# Mutating a minibinder against Thermoprotei MutT

The target is DNA mismatch repair protein MutT from Thermoprotei, possibly a single domain of it.

Target sequence: MNNAHWPKIAVGAVVLKNDEILLVKRKYPPSAGLWAVPGGHVEPGEELTKTVFRELEEETGLKAESAVPFAITEFIKYDDSGSLKYHYVIIDFLVDVEKYLDPVLNEESLEIGFFKLEDALKLKLTTTTRKIIGALIRGEPTPYPIHHFKTVIYGRTIVK

Starting binder, 83 residues: SREAREAREARRQQLGESKVIIAYMERPKPSPEQARELLRQAQQILGELRELYRQGDAEEREKAGRLIGKAEELIARLRARAQ

The two are predicted to dock like this:
């Protein structure tokens, strides 16, 4: 079907507790049964950091305090006929949480937990999450500074 | 004022972001080439933290001071690594 005409924007939350990463096991397609960082789609009008904070809390109960962009992933898949099947732009953030409480599983995920990075590689991971974990293990710096600018314009409304 | 509130919010956001980045840089055991790039980034963050320390209120100065200490330790380790 033609739902893939427009790229979808998604975010991911890279939450580290010491050398352990927070992961959720997805319940629903397209990543059903795979482990990934928490995250989801950007809603209309929503700033990226608000999206990552909202999705993290909804999926895990953890409340983010700060976030910085860490990685940008383009995921483009064509089916066997050459038709565009998926087109995602994913912005993953390094996230600090207010308190490292035990995460709470919601109905969108089968399992949740913190994993040592090396142990996490043994899980069935999404491709994007595997690349993130690999980069974290290798300690690779970002390839360049990423500036994150926000511009939000409210219309000129006469207010009381 | 609205401008003062916005400036305070921006400083506190930058402090939180700096904390996240410093924590990330503290984890790896980089190669000498990686250490050189991390060193450049850490030095930039240290400069930004020192400016935040100058401009901040008491709470902001306390947090910036702790992060400055962490950044200075990180820079020393990265310099040794980059040789």

All structures and binding outcomes here were predicted by computation, and none was measured in an assay.

## 1. Y24R/Q34M/Q41D

The binder's Y24, on helix 1, rested against the target's F70, L94 and L136 and hydrogen-bonded to its E140 backbone. On helix 2, Q34 grazed target R138, E140 and P141, and Q41 grazed P141 and T142.

Against the baseline, here the starting binder, predicted binding came out worse. No reliable bound structure emerged. Replacing an aromatic ring with a charge on a hydrophobic patch was a plausible cause, though the mutations were not separated.

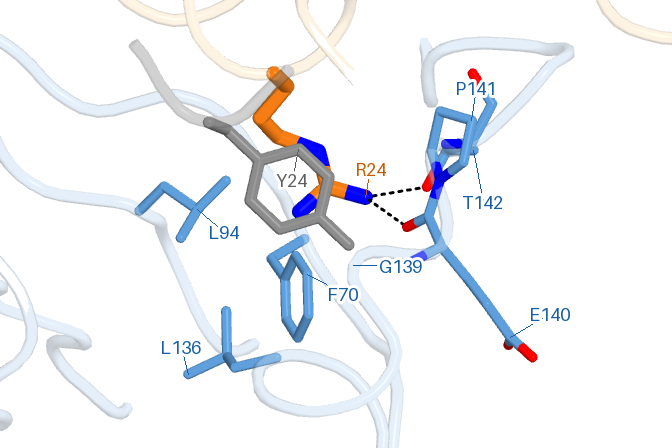
Y24R near target F70, L94 and L136, with the old side chain gray, the new one orange and target residues blue. Throughout, dashed lines are the polar contacts of just the one model drawn; some don't hold up in repeat predictions, and the text doesn't count them.

## 2. E17D

On helix 1, E17 lay against the target's V68. Built into the baseline, E17D preserved predicted binding. The shorter acid still reached V68, suggesting that glutamate's extra length was dispensable. Binder Y24 and Q41 picked up target T142 and Y144, respectively, but the baseline stayed.

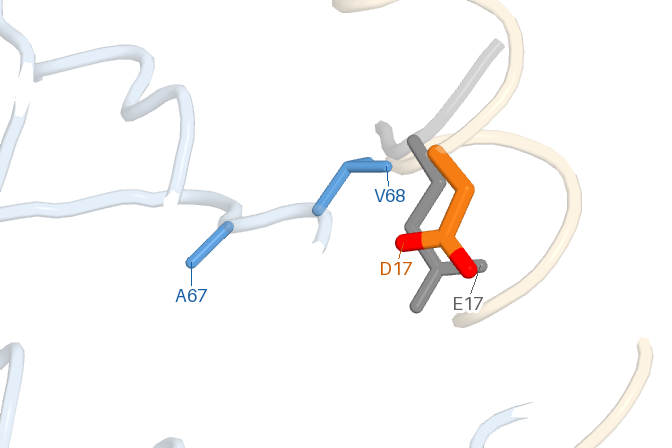
E17D beside target A67 and V68.

## 3. Q34K

Binder Q34 only skimmed the target's R138, E140 and P141. With Q34K in place, the target was predicted to bind about as well as before. The lysine brushed target G139, E140 and T142, and binder Q41 gained a hydrogen bond to T142. Such light contact may explain why the charge mattered little, and it was not kept.

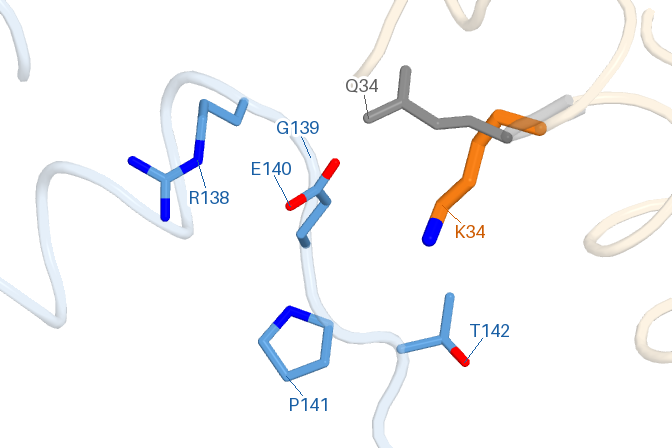
Q34K along the target stretch from R138 to T142.

## 4. E37N

E37, on helix 2, leaned on the target's P141. Predicted affinity for E37N showed no real departure from the baseline, which was retained. The asparagine left P141 and just reached target Y144, so the original contact probably contributed little.

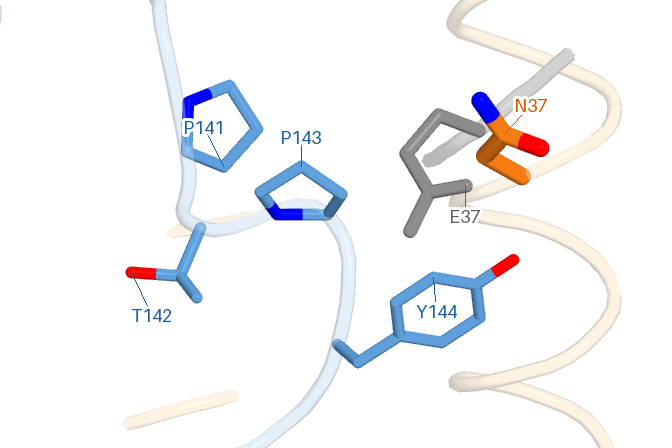
E37N near target P141, T142, P143 and Y144.

## 5. G16S/K19H/Q41Y

On helix 1, G16 sat at the edge of the target's S66, and K19 formed a salt bridge with its D96. Binder Q41 lightly met target P141 and T142.

Mutant versus baseline, computed binding was worse, with no dependable placement on the target. Crowding at position 16, the lost charge pair or the bulky tyrosine could each have been responsible.

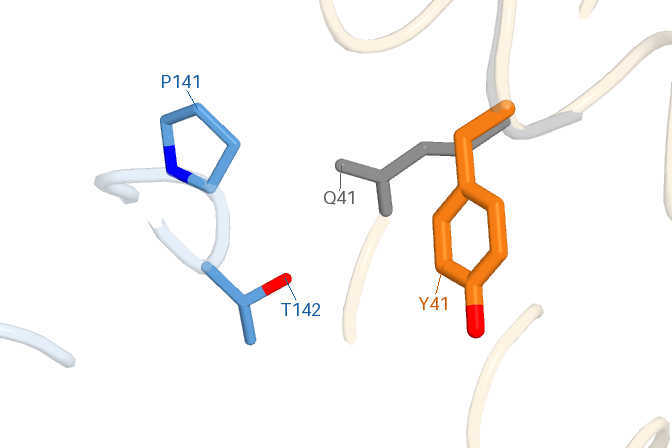
Q41Y near target P141 and T142, with the mutant laid onto the earlier design's pose.

## 6. E17P

This mutant again changed binder E17, the neighbor of target V68. Introduced into the baseline, E17P loosened predicted binding, and the complex could not be modelled with confidence. Proline lacks the backbone NH that a helix uses for hydrogen bonding. Since aspartate was tolerated here, distortion of helix 1 seemed the likely problem.

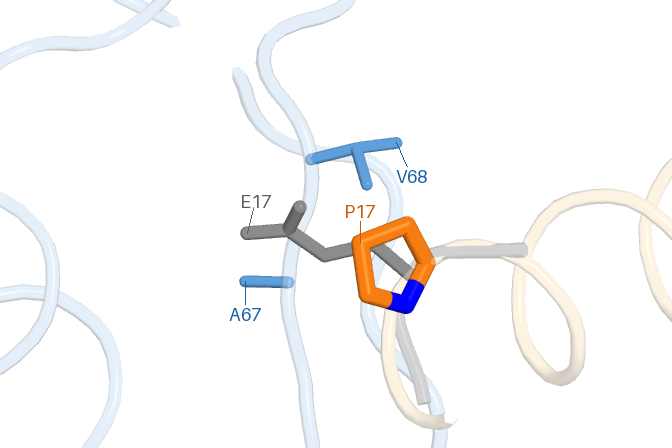
E17P beside target A67 and V68.

## 7. K19M/Q34A/Q41I

Binder K19 paired with the target's D96, while Q34 and Q41 had glancing contacts with the target loop around P141. With K19M/Q34A/Q41I in place, predicted binding fell below the baseline's, and no trustworthy pose was found.

As in mutant 5, both K19 and Q41 had been replaced, so neither could be singled out. All three new side chains were nonpolar, which may have suited these partly polar surroundings poorly.

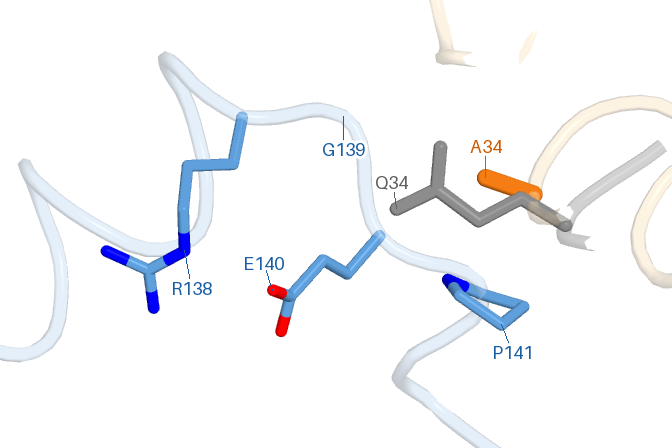
Q34A near target R138, G139, E140 and P141.

## 8. G16D

Binder G16, with no side chain, made only faint contact with the target's S66. Predicted affinity for G16D declined from the baseline, and the binder's position became uncertain.

There may be little room here, which would also fit the result for the mutant containing G16S. Aspartate could additionally have been repelled by the target's nearby E65.

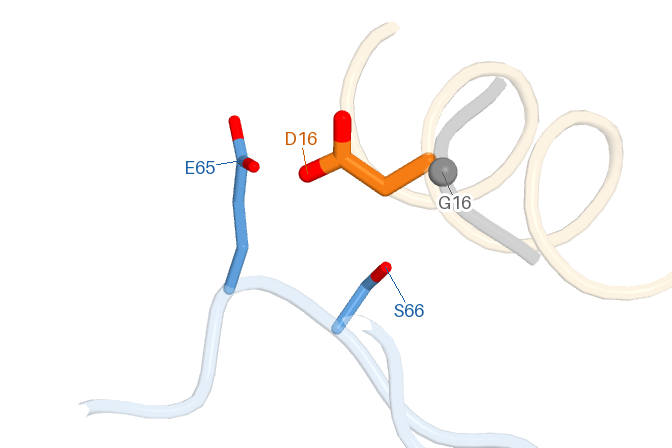
G16D beside target E65 and S66.

## 9. Q34E

Binder Q34 sat loosely by the target's R138, E140 and P141. Set against the baseline, Q34E was equivalent in predicted binding and was not adopted. The glutamate settled onto target P141 while binder E37 lost that contact. With either charge tolerated, position 34 appeared to have little electrostatic preference.

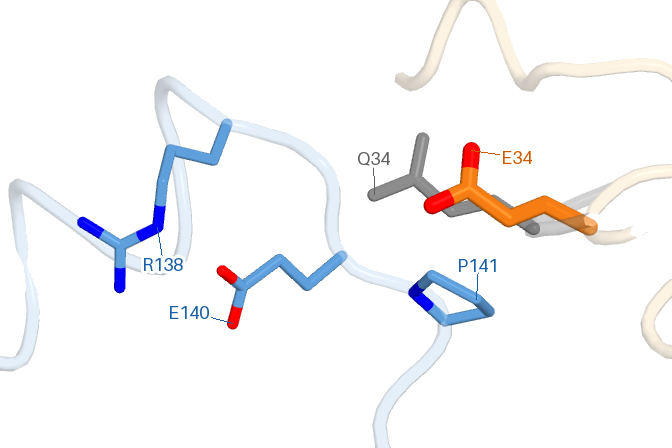
Q34E near target R138, E140 and P141.

## 10. G16T/I21F/E37V

Binder G16 bordered the target's S66, I21 on helix 1 pressed against its V68, and E37 met its P141. Added to the baseline, G16T/I21F/E37V weakened predicted binding and left no credible docked structure.

Every mutant that replaced G16 had now lost ground, making threonine a suspect, especially as its branched side chain is awkward in helices. The other mutations could not be cleared.

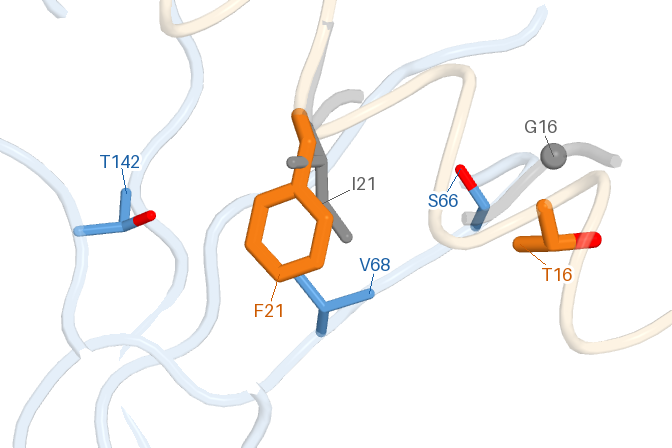
I21F and G16T with target S66, V68 and T142.

## 11. Q44S

Q44, on helix 2, had no lasting contact with the target. With Q44S in place, modelled binding matched the baseline, which stayed unchanged. Serine made no lasting contact either, consistent with a position outside the interface, although binder Y24 newly touched target T142.

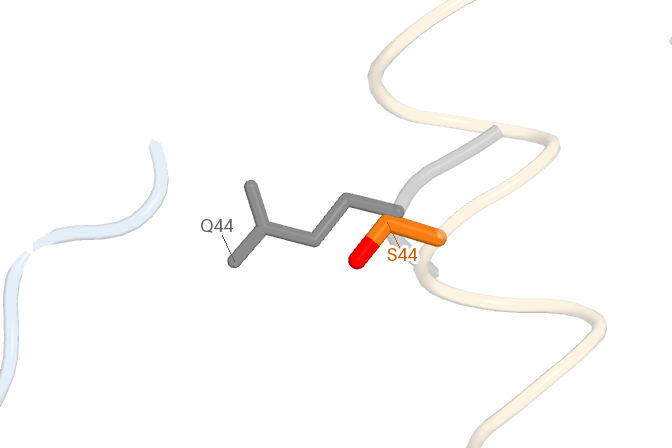
Q44S, with no target residue close enough to draw.

## 12. V20I

V20, on helix 1, nestled against the target's strand residues S66, V68 and L94. Predicted affinity for V20I improved on the baseline.

Isoleucine kept those neighbors and also reached target A67 and D96. Its additional carbon probably filled space that valine left open, while staying hydrophobic enough for V68 and L94. This mutant became the baseline.

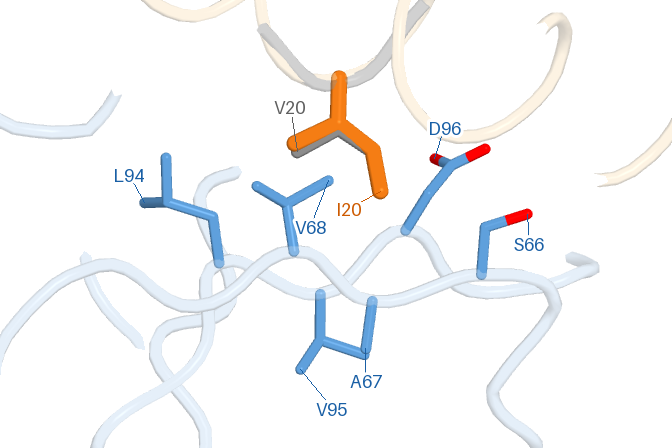
V20I among target S66, A67, V68, L94, V95 and D96.

## 13. Q44M

Binder Q44 still had no stable partner on the target. Compared with the new baseline, Q44M came out level in predicted binding and was set aside. Like serine, methionine found no persistent contact, so its hydrophobic length apparently had nothing to work with.

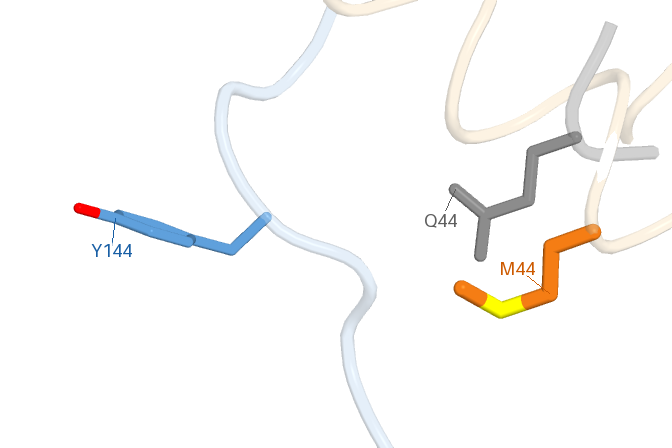
Q44M with target Y144.

## 14. P28N

P28, at the end of helix 1, rested on the target's G139. Engineered into the baseline, P28N greatly tightened predicted binding.

The pose shifted, and N28 lay against target P141. Binder K29 now hydrogen-bonded to the backbone of target I137 and made a backbone-to-backbone hydrogen bond with G139. Binder K63 formed a salt bridge with target E65, while R27 gave up its hydrogen bond to the target's L136 backbone.

Removing proline's rigid ring may have let this segment fit the target loop, with asparagine's small polar side chain suiting the exposed backbone there. P28N joined V20I in the baseline.

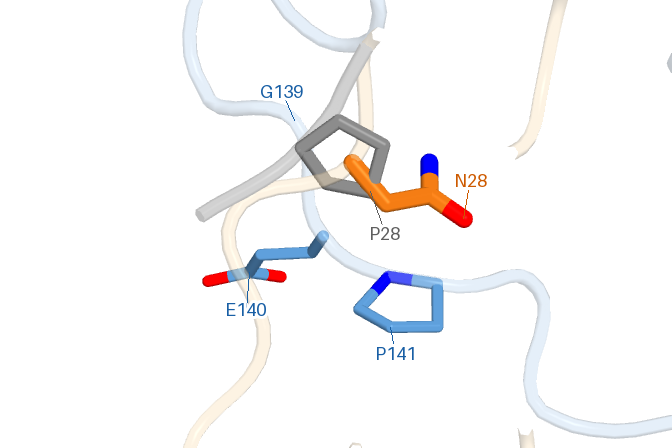
P28N near target G139, E140 and P141, with the old binder laid onto the new pose.

## 15. I20V/N28M/Q34R

Binder I20 covered the target's S66, A67, V68, L94 and D96, and both N28 and Q34 now touched its P141. With I20V/N28M/Q34R in place, predicted binding was far worse than the baseline's.

Valine lost target A67 and D96, M28 sat on G139, and R34 hydrogen-bonded to the G139 backbone. Binder K29 lost its hydrogen bonds to target I137 and G139, and R27 lost a salt bridge with target D19. Undoing V20I probably explained part of the drop. The rest may mean that position 28 needed more than the absence of proline, though Q34R confounded that reading.

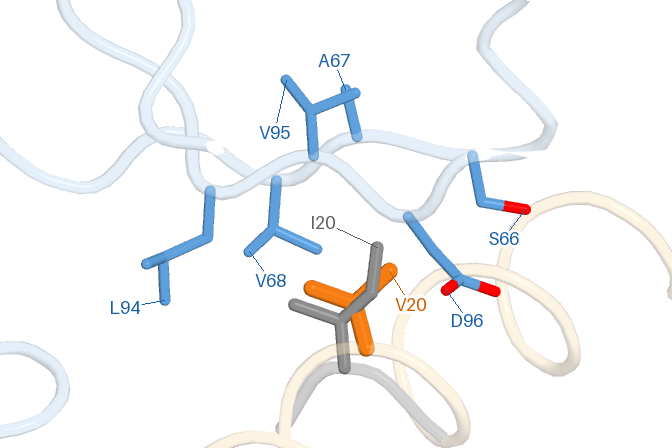
I20V among target S66, A67, V68, L94, V95 and D96.

## 16. E26L

E26, on helix 1, made no sustained contact with the target. Predicted affinity for E26L was essentially that of the baseline, so it was not taken up here. Leucine also stayed clear of the target, which probably explained the indifference, although binder K29 gained packing against target G139.

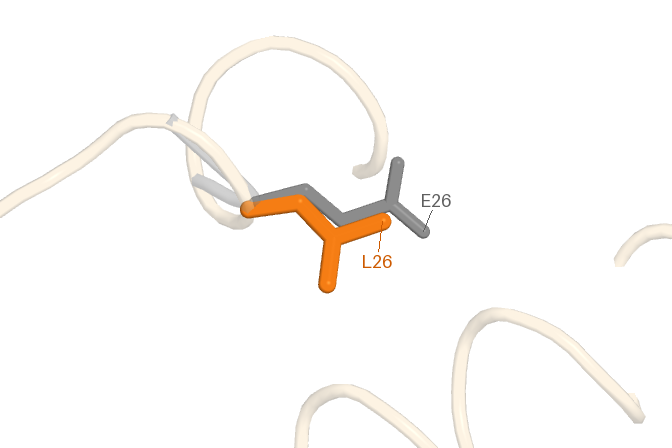
E26L, with no target residue near enough to show.

## 17. I21T/Y24L/Q34K

Binder I21 touched the target's V68, Y24 lay across its F70, L94 and L136, and Q34 met its P141. Relative to the baseline, computed binding was far worse, and no convincing complex formed.

Q34K alone had been harmless in the starting binder, which pointed toward the helix 1 mutations. Threonine offers V68 less hydrophobic surface, and leucine lacks tyrosine's broad ring and hydroxyl. Either or both may have undermined the interface.

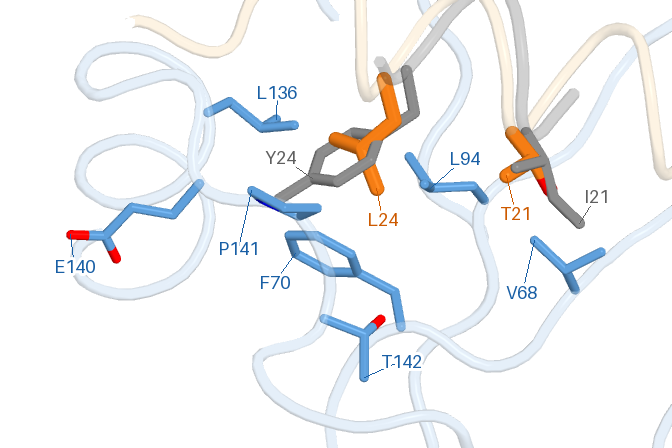
Y24L and I21T with target V68, F70, L94, L136 and the E140 to T142 stretch.

## 18. K19H/I21W/E26L

Binder K19 lay against the target's D96 and formed a salt bridge with it, I21 touched target V68, and E26 had no regular partner. Placed in the baseline, K19H/I21W/E26L strengthened predicted binding, and all three mutations were kept.

H19 only brushed D96, W21 remained on V68, and L26 stayed off the target. The pose shifted again: binder R12 paired with target E65, R27 regained the L136 backbone, and N28 moved from P141 to G139. Binder Y24 lost target L136, and K29 lost its hydrogen bond to I137.

E26L alone had been neutral, so tryptophan's broad ring or the histidine may have encouraged the new fit, but the contacts did not settle which. The K19 salt bridge was evidently dispensable in this combination.

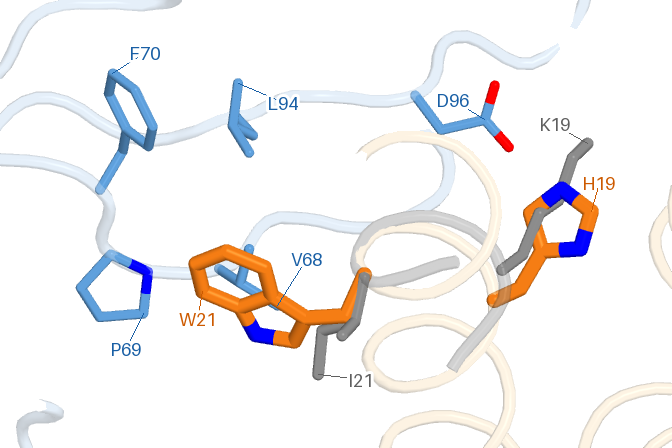
I21W and K19H with target V68, P69, F70, L94 and D96.

## What this target wants from a binder

The best design was mutant 18, carrying K19H/V20I/I21W/E26L/P28N. It was predicted to bind far better than the starting binder, with a confidently modelled interface.

Final sequence: SREAREAREARRQQLGESHIWIAYMLRNKPSPEQARELLRQAQQILGELRELYRQGDAEEREKAGRLIGKAEELIARLRARAQ

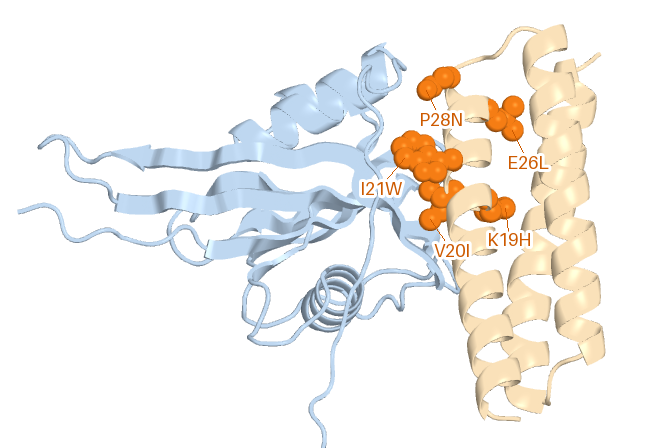
The final complex, with the target pale blue, the binder pale orange and side chains that differ from the start as orange spheres.

The predictions favored a hydrophobic face on helix 1 over the target's V68, F70 and L94. Isoleucine beat valine at binder position 20, tryptophan fitted at 21, and E17 also rested on V68. Y24 covered F70 and L94 and hydrogen-bonded to the target's E140 backbone.

Beside that patch, the predictions favored polar side chains able to reach the target's backbone. Binder N28, from the largest single-mutation gain, hydrogen-bonded to target G139, while R27 bonded to L136 and paired with target D19.

Positive residues met the target's acidic edge in the final model, though none of the following was mutated. Binder R12 paired with target E65. From helix 3, R66 paired with target E65 and E98, L67 leaned on E65, and K70 paired with E65 and D96 and bonded to the V97 backbone.

Binder positions 26, 34, 37 and 44 tolerated the single substitutions tried. The predictions argued against proline at 17 or 28 and aspartate at 16. On the weaker evidence of combined mutants, they also favored keeping glycine at 16 and tyrosine at 24, and avoiding a small polar residue at 21.